# Side-chain changes in a minibinder against an ArsR family regulator

The target is an ArsR family transcriptional regulator from Halobacteria.

Target sequence: MSDTAPEGFEDPFAEQRRIRELLSQETRHLIIQLILGHPAHLVSLAELDYMIPKNEAAILDQLERLRKADILDVYVHEPNASTRNLPSKFWGPTERGVEILYEHNFLRGVPIARAVYEETKKSERVMRHEGAPRPDLPQGVTDALEFDEPESETPNAR

Starting binder sequence: EEEEEDDDDDDDDDEQEKQMRIQLIRLLMKATMFMQEHPEGDDEMVKEIVEAIKKMIRKANADAKQ

Structure prediction before any mutation:
Amino acid sequence: MSDTAPEGFEDPFAEQRRIRELLSQETRHLIIQLILGHPAHLVSLAELDYMIPKNEAAILDQLERLRKADILDVYVHEPNASTRNLPSKFWGPTERGVEILYEHNFLRGVPIARAVYEETKKSERVMRHEGAPRPDLPQGVTDALEFDEPESETPNAR
Amino acid sequence: EEEEEDDDDDDDDDEQEKQMRIQLIRLLMKATMFMQEHPEGDDEMVKEIVEAIKKMIRKANADAKQ
């Protein structure tokens, strides 16, 4: 298995295999579902660490893999950096990520993920992160989510 | 690596609450994987699953109080 393809042609099967492998791992699956279920589709690392029974470094490693594959990206809210105990970095989908996740049926579970998110008891720290100001998703991402999500609600992207 | 420095970790971590979270996240994983594997399902099936999950969570919370 190699990601260093030397040929000059596109190989759609290589990309398809890479995406399937990327999306079939339990921690990455949970990360994606928790992000999609969040009302703003943007979550801090601490919010993910609270829900996923893995250490923070392991979660960050999986986030970076999803970012390198252009499924997720990090979005920065600079004003938070000057406020103690607030996150400034939030993980959310890219436009391409939304398209891929739709094709792989990840968006069908969003109401389930939202219900779990809403019913979970949260610590004070996690509630501070949940209430923290966060950036707007790019318009292309917001548009893709509105088209593909069954609920038609777009959290705070406007 | 580290994105920002918070003042501490999870200082109100209750072991019972942690175990409940672990069960909820496992339930989330199984339910969303089921939806991925059954594209023939419709919106009504999703609504039924959501309501069943909410009921299970609320019942578990109520039972914890005895």

All structures and effects described here are computed predictions rather than measurements, and real binding may differ.

## The acidic N-terminal region and central helix

In round 1, looking at p.Asp10Glu, the predicted binding verdict is neutral. Neither side chain at this binder loop position makes lasting contact with the target. The starting design remains the reference, the best design so far, on which each round builds and against which it is judged.

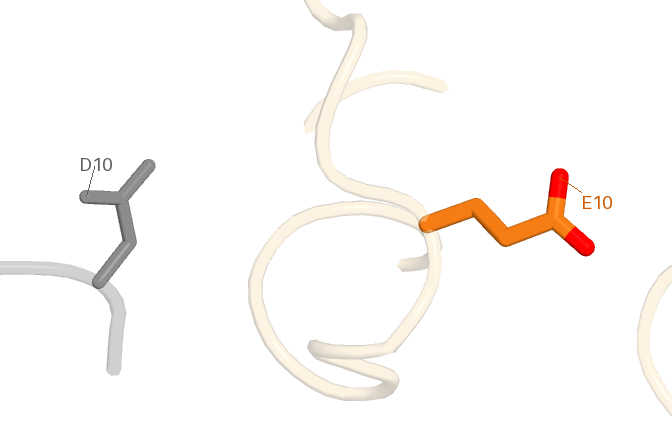
The p.Asp10Glu site, with the old binder overlaid on the new pose; close-ups show old side chains gray, new ones orange and any nearby target residues blue. Dashes in these pictures mark polar contacts in a single prediction; the text counts only contacts that most of the models share.

Taken together, p.Leu28Thr and p.Glu40Leu in round 2 appear to disfavor modelled binding. Leu28, on the binder's central helix, rests against target Leu34, Ile112, Ala113 and Val116, whereas the smaller, polar threonine reaches only the last two. Binder loop position 40 stays unengaged, so lost hydrophobic packing is the likelier cause.

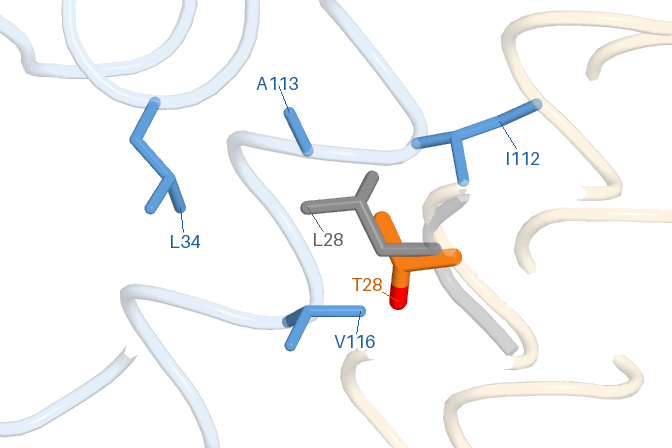
The p.Leu28Thr change with target Leu34, Ile112, Ala113 and Val116.

In round 3, p.Glu17Thr keeps predicted binding steady. The central helix gives up a salt bridge to target Lys121, which threonine only grazes, while binder Lys54 gains contact with target Glu119. The bridge seems dispensable.

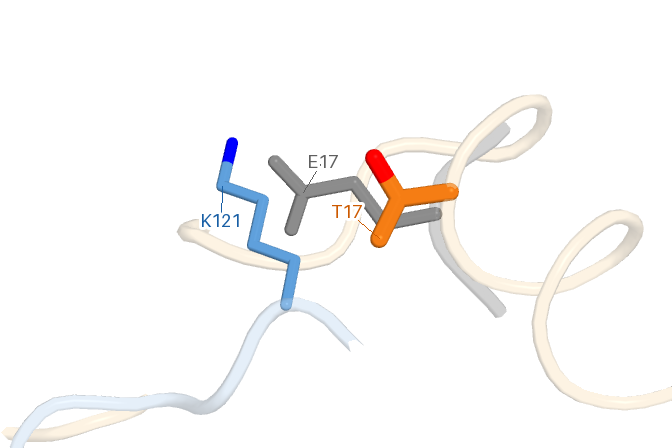
The p.Glu17Thr change beside target Lys121.

For the p.Gly41Asn and p.Val46Ile variant of round 4, the interface is expected to bind no differently. Binder loop residue 41 hydrogen-bonds to target Arg108 through its backbone, which asparagine preserves. On the binder's third helix, isoleucine meets target Pro111 as valine does.

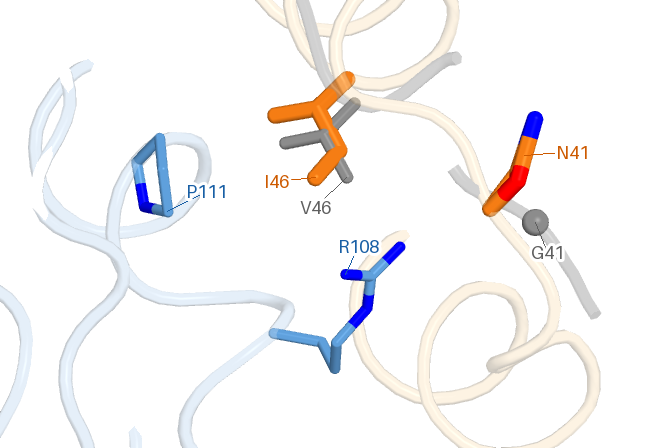
The p.Gly41Asn and p.Val46Ile changes with target Arg108 and Pro111.

Looking at p.Asp7Glu, p.Arg21His and p.Glu40Gln in round 5, the computed verdict is unfavorable. Arg21 on the central helix hydrogen-bonds to both the backbone and side chain of target Tyr50 and lies against target Thr120. The shorter histidine retains only packing with that tyrosine, and binder Ile25 loses target Leu34. Binder positions 7 and 40 have no stable partners, which points to the arginine's loss without isolating it.

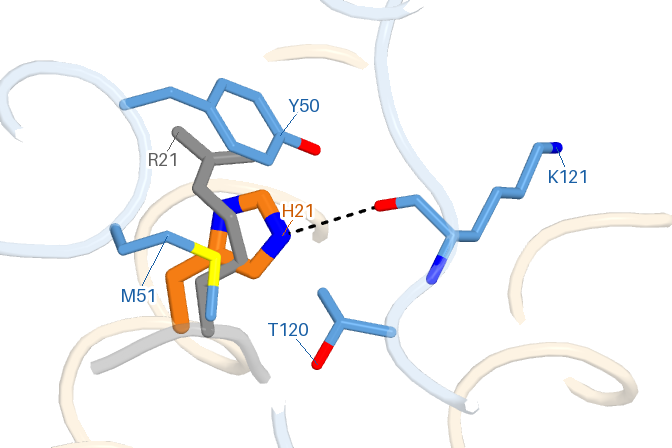
The p.Arg21His change among target Tyr50, Met51, Thr120 and Lys121.

Taken on its own, p.Thr32Tyr in round 6 appears to strongly disfavor predicted binding. Thr32 on the central helix hydrogen-bonds to target His29 and fits against target Gln33, Gly109 and Ile112. Tyrosine trades that bond for one to the target's His104 backbone and lies against its His29, Gln33, Asn105 and Phe106. Binder Gln36 loses target Asn105, and binder Leu28 loses target Leu34, suggesting that the bulky ring disturbs the surrounding fit.

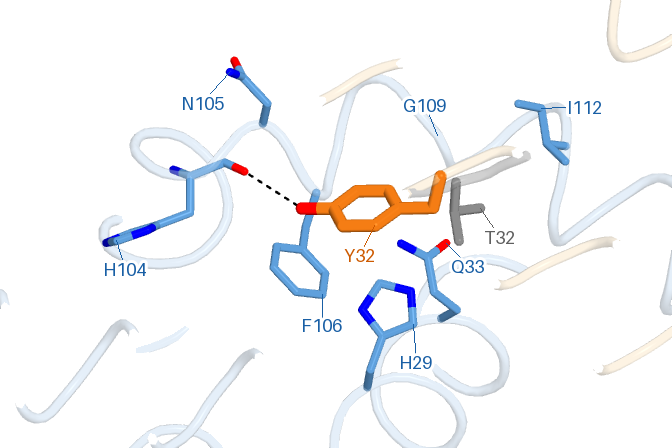
The p.Thr32Tyr change with target His29, Gln33, His104, Asn105, Phe106, Gly109 and Ile112.

In round 7, p.Asp7Glu and p.Asp42Glu keep modelled binding steady. Both preserve the negative charge: binder position 7 still has no partner, and binder loop position 42 still only brushes target Arg108.

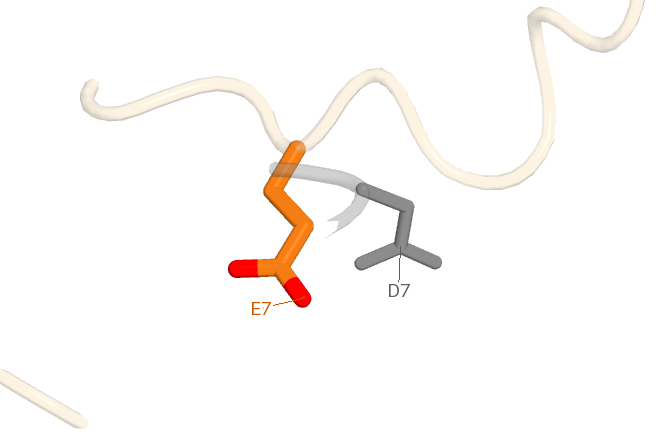
The p.Asp7Glu site in overlay, with no target residue near enough to draw.

The p.Asp6Pro variant of round 8 is predicted to bind no differently. Proline removes a salt bridge between the binder's first helix and target Arg125, so this charge pair probably contributes little. The reference is still the starting design.

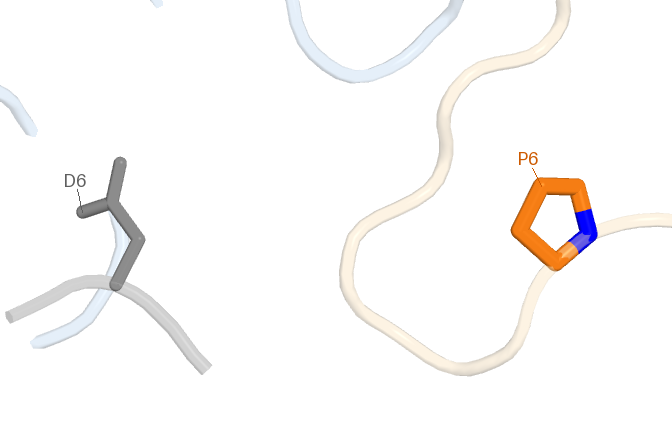
The p.Asp6Pro site, with the old binder superimposed on the new pose.

## The hydrophobic patch and its rim

Looking at p.Asp9Glu, p.Glu17Asp and p.Ile25Gln in round 9, the predicted verdict is neutral. Ile25 on the central helix touches target Leu30, Leu34, Met51 and Pro53, of which glutamine keeps Leu30 and Pro53. Binder Leu28 picks up target Leu30, perhaps compensating. Binder Asp17 preserves the bridge to target Lys121, and binder position 9 remains unengaged.

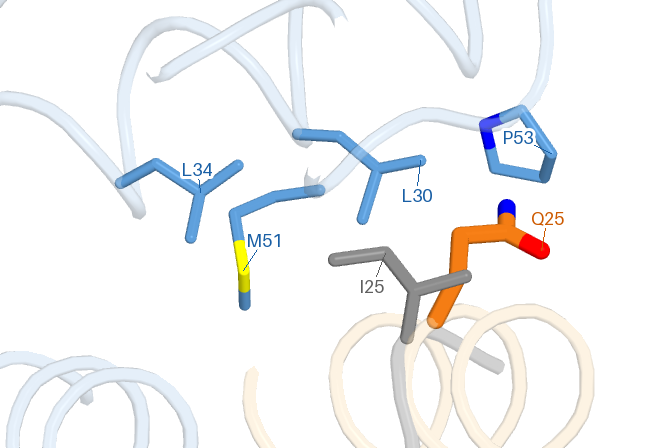
The p.Ile25Gln change facing target Leu30, Leu34, Met51 and Pro53.

Taken together, p.Glu1Asn and p.Ile25Met in round 10 appear to favor computed binding, and both enter the reference. Methionine keeps isoleucine's partners, while binder Leu28 gains target Leu30, binder Lys54 gains target Glu119, and binder Thr32 loses target Ile112. The binder's first residue has no lasting contact, so flexible methionine settling better into the nonpolar patch is a plausible explanation.

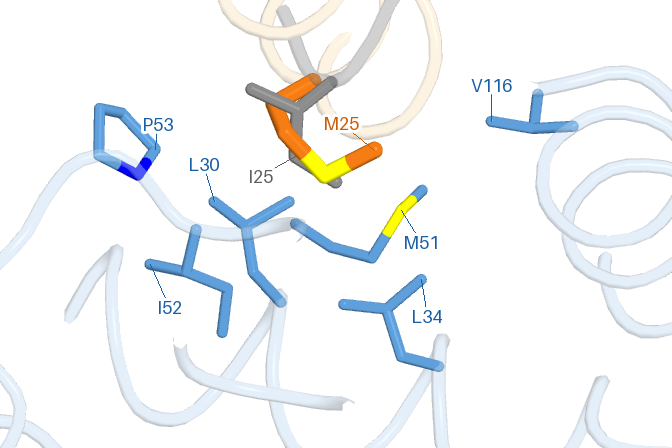
The p.Ile25Met change with target Leu30, Leu34, Met51, Ile52, Pro53 and Val116.

In round 11, p.Glu17Asp, p.Gln36Glu and p.Asn61Ala leave expected binding level. On the central helix, Glu36 exchanges a hydrogen bond to the target's His104 backbone for bonds to its His29 and Gln33, while binder Thr32 loses its own bond to that His29. Binder Asp17 bridges to target Lys121, and binder Ala61 forfeits a bond to the target's Glu119 backbone. These gains and losses may cancel.

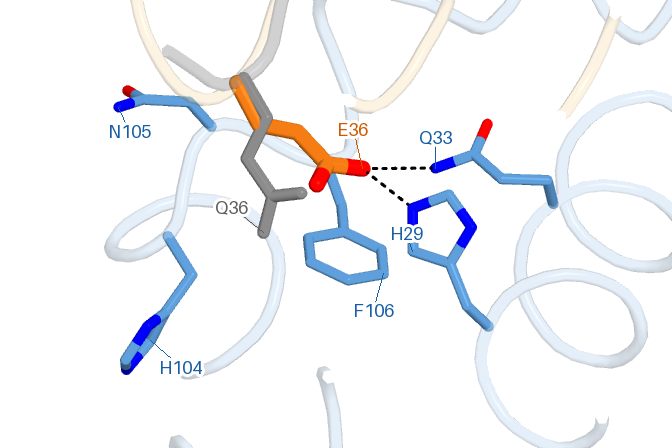
The p.Gln36Glu change among target His29, Gln33, His104, Asn105 and Phe106.

For the p.Val46Pro variant of round 12, the modelled interface binds worse. Valine's packing against target Pro111 gives way to glancing contact with target Arg108 and Ile112, and binder Asp43 loses its salt bridge to that arginine. Lacking a backbone amide hydrogen, proline may also distort the third helix.

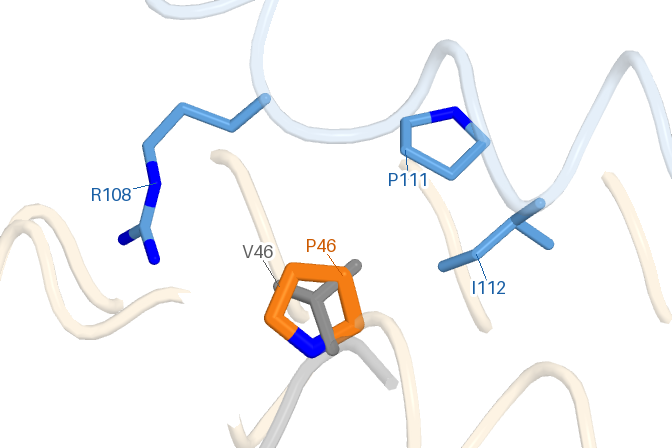
The p.Val46Pro change near target Arg108, Pro111 and Ile112.

Looking at p.Met33Lys and p.Asp43Met in round 13, the computed verdict is neutral. Lys33 on the central helix sits more fully against target His29, while Met43 on the third helix abandons the salt bridge to target Arg108. That bridge appears inessential, so its loss alone probably does not explain round 12.

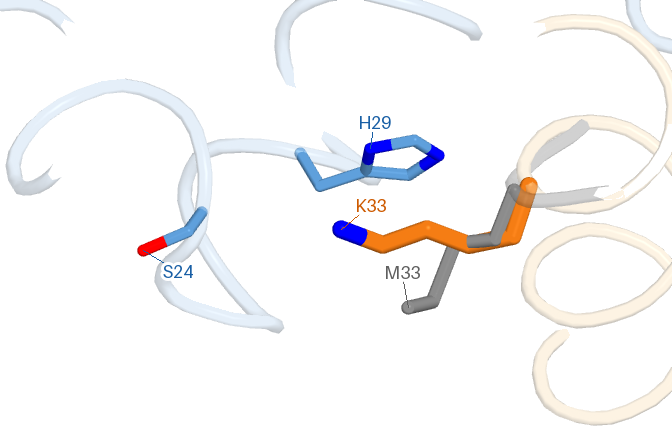
The p.Met33Lys change beside target Ser24 and His29.

As a pair, p.Met25Gln and p.Leu28Phe in round 14 appear to disfavor predicted binding. Glutamine lets go of target Leu34 and Met51, although phenylalanine adds target Gln33 and Val116. Binder Arg21 and Thr32 also lose target Thr120 and Gly109, respectively. Removing methionine, crowding by the ring, or both could be responsible.

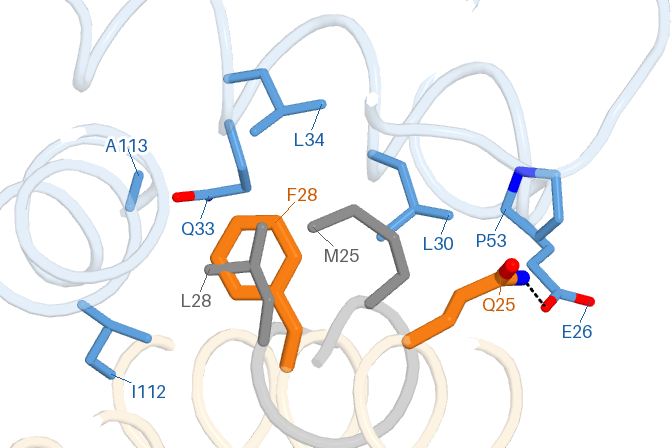
The p.Met25Gln and p.Leu28Phe changes with target Glu26, Leu30, Gln33, Leu34, Pro53, Ile112 and Ala113.

## The surface around target Arg108 and Ile112

In round 15, p.Met35Val raises predicted binding and joins the reference. Methionine at this central-helix position simply leans on target Arg108. Valine keeps that contact, adds a hydrogen bond to the arginine through its own backbone, and reaches target Ile112. Binder His38 also gains a backbone bond to the arginine as the bridge from binder Asp43 disappears, and binder Thr32 regains target Ile112. The compact side chain may let the backbone approach more closely.

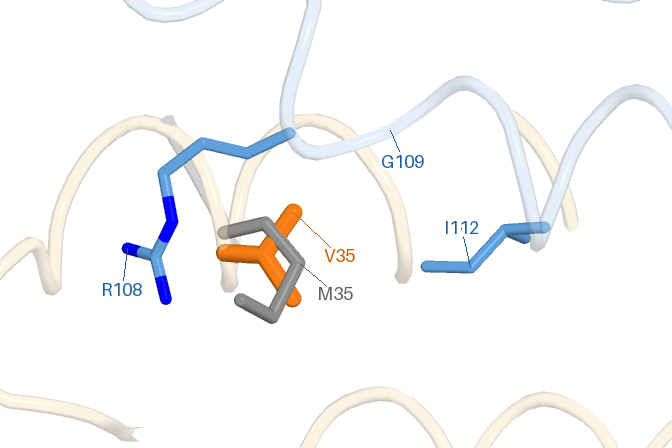
The p.Met35Val change with target Arg108, Gly109 and Ile112.

For the p.Leu24Ala, p.Gly41Val and p.Val46Ile variant of round 16, the interface is predicted to bind better, and all three are carried forward. Ala24 on the central helix skims target Val116 and Thr120, where leucine skims only the latter. Binder Val41 keeps the backbone bond to target Arg108, binder Ile46 stays on target Pro111, and binder Leu28 gains target Gln33. These small shifts do not clearly explain the gain or single out one change.

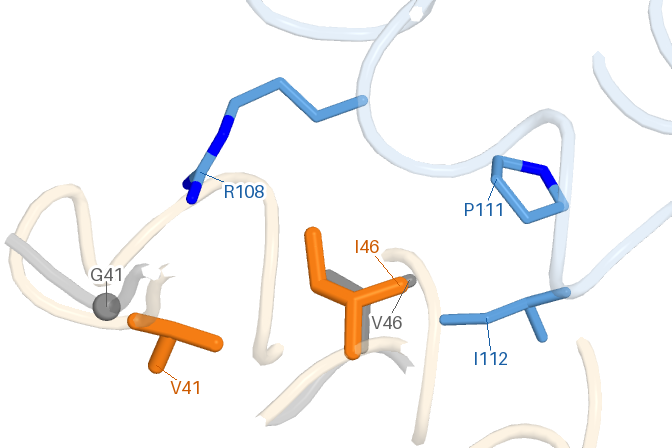
The p.Gly41Val and p.Val46Ile changes beside target Arg108, Pro111 and Ile112.

Looking at p.Met29Tyr and p.Val50Ala in round 17, the modelled verdict is neutral. Tyr29 on the central helix retains target Glu26 and His29 but loses target Leu30. Ala50 on the third helix still meets target Pro111 and Ile112, and binder Ile46 spreads onto target Arg108 and Ile112, possibly offsetting the lost bulk.

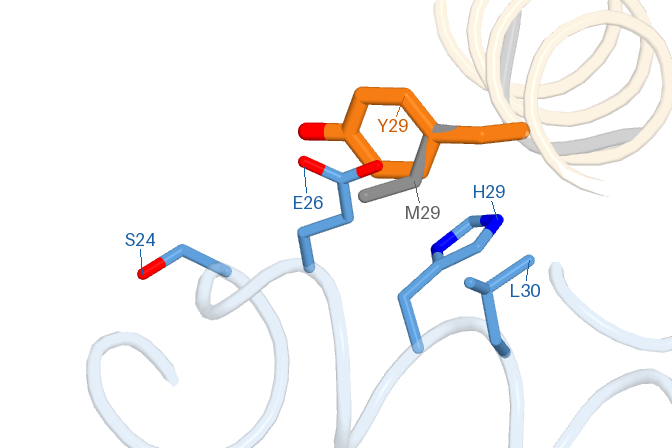
The p.Met29Tyr change with target Ser24, Glu26, His29 and Leu30.

Taken together, p.Glu17Asn and p.Val50Ala in round 18 appear binding-neutral in the prediction. Binder Asn17 rests against target Lys121, which glutamate only grazes in the reference. Alanine again preserves valine's partners, with the same added contacts from binder Ile46, and binder Lys54 forms a salt bridge with target Glu118. Neither change is kept.

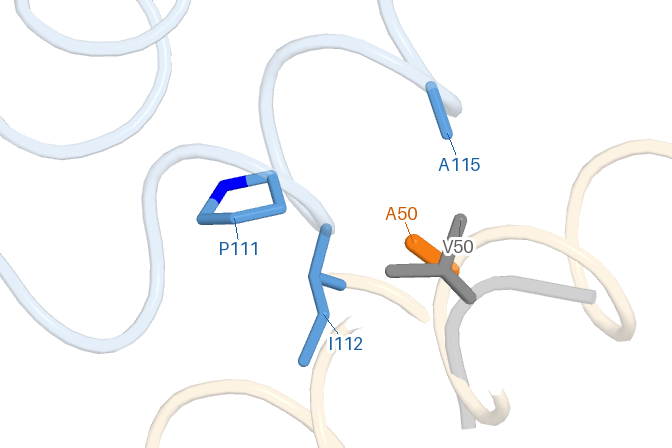
The p.Val50Ala change facing target Pro111, Ile112 and Ala115.

## The whole interface

The best design is that of round 16, carrying p.Glu1Asn, p.Leu24Ala, p.Ile25Met, p.Met35Val, p.Gly41Val and p.Val46Ile. Its interface is modelled with confidence, and its predicted binding is far better than the starting design's.

Final binder sequence: NEEEEDDDDDDDDDEQEKQMRIQAMRLLMKATMFVQEHPEVDDEMIKEIVEAIKKMIRKANADAKQ

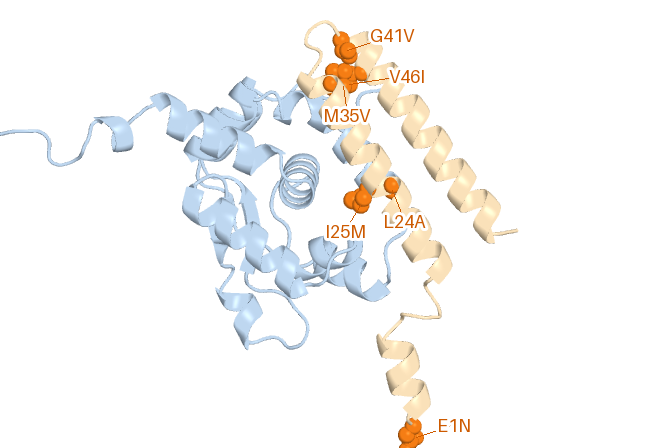
The final complex, with the target pale blue, the binder pale orange and side chains that differ from the start as orange spheres.

The predictions favor a binder helix that lays aliphatic side chains, Met25 and Leu28, across target Leu30, Leu34, Met51, Pro53, Ile112, Ala113 and Val116. Beside this core they favor a long hydrogen-bond donor, binder Arg21, at target Tyr50, and a small polar residue, binder Thr32, at target His29. Compact binder Val35 suits target Arg108, which bonds to the binder backbone at positions 35, 38 and 41. Nonpolar binder residues 46, 49 and 50 cover target Pro111 and Ile112, with alanine tolerated at 50.

Peripheral salt bridges and swaps between acidic residues seem to matter little. On the binder, the predictions argue most strongly against tyrosine at 32, and also against proline at 46. Histidine at 21 and threonine or phenylalanine at 28 look unpromising too, although each is seen only alongside other changes.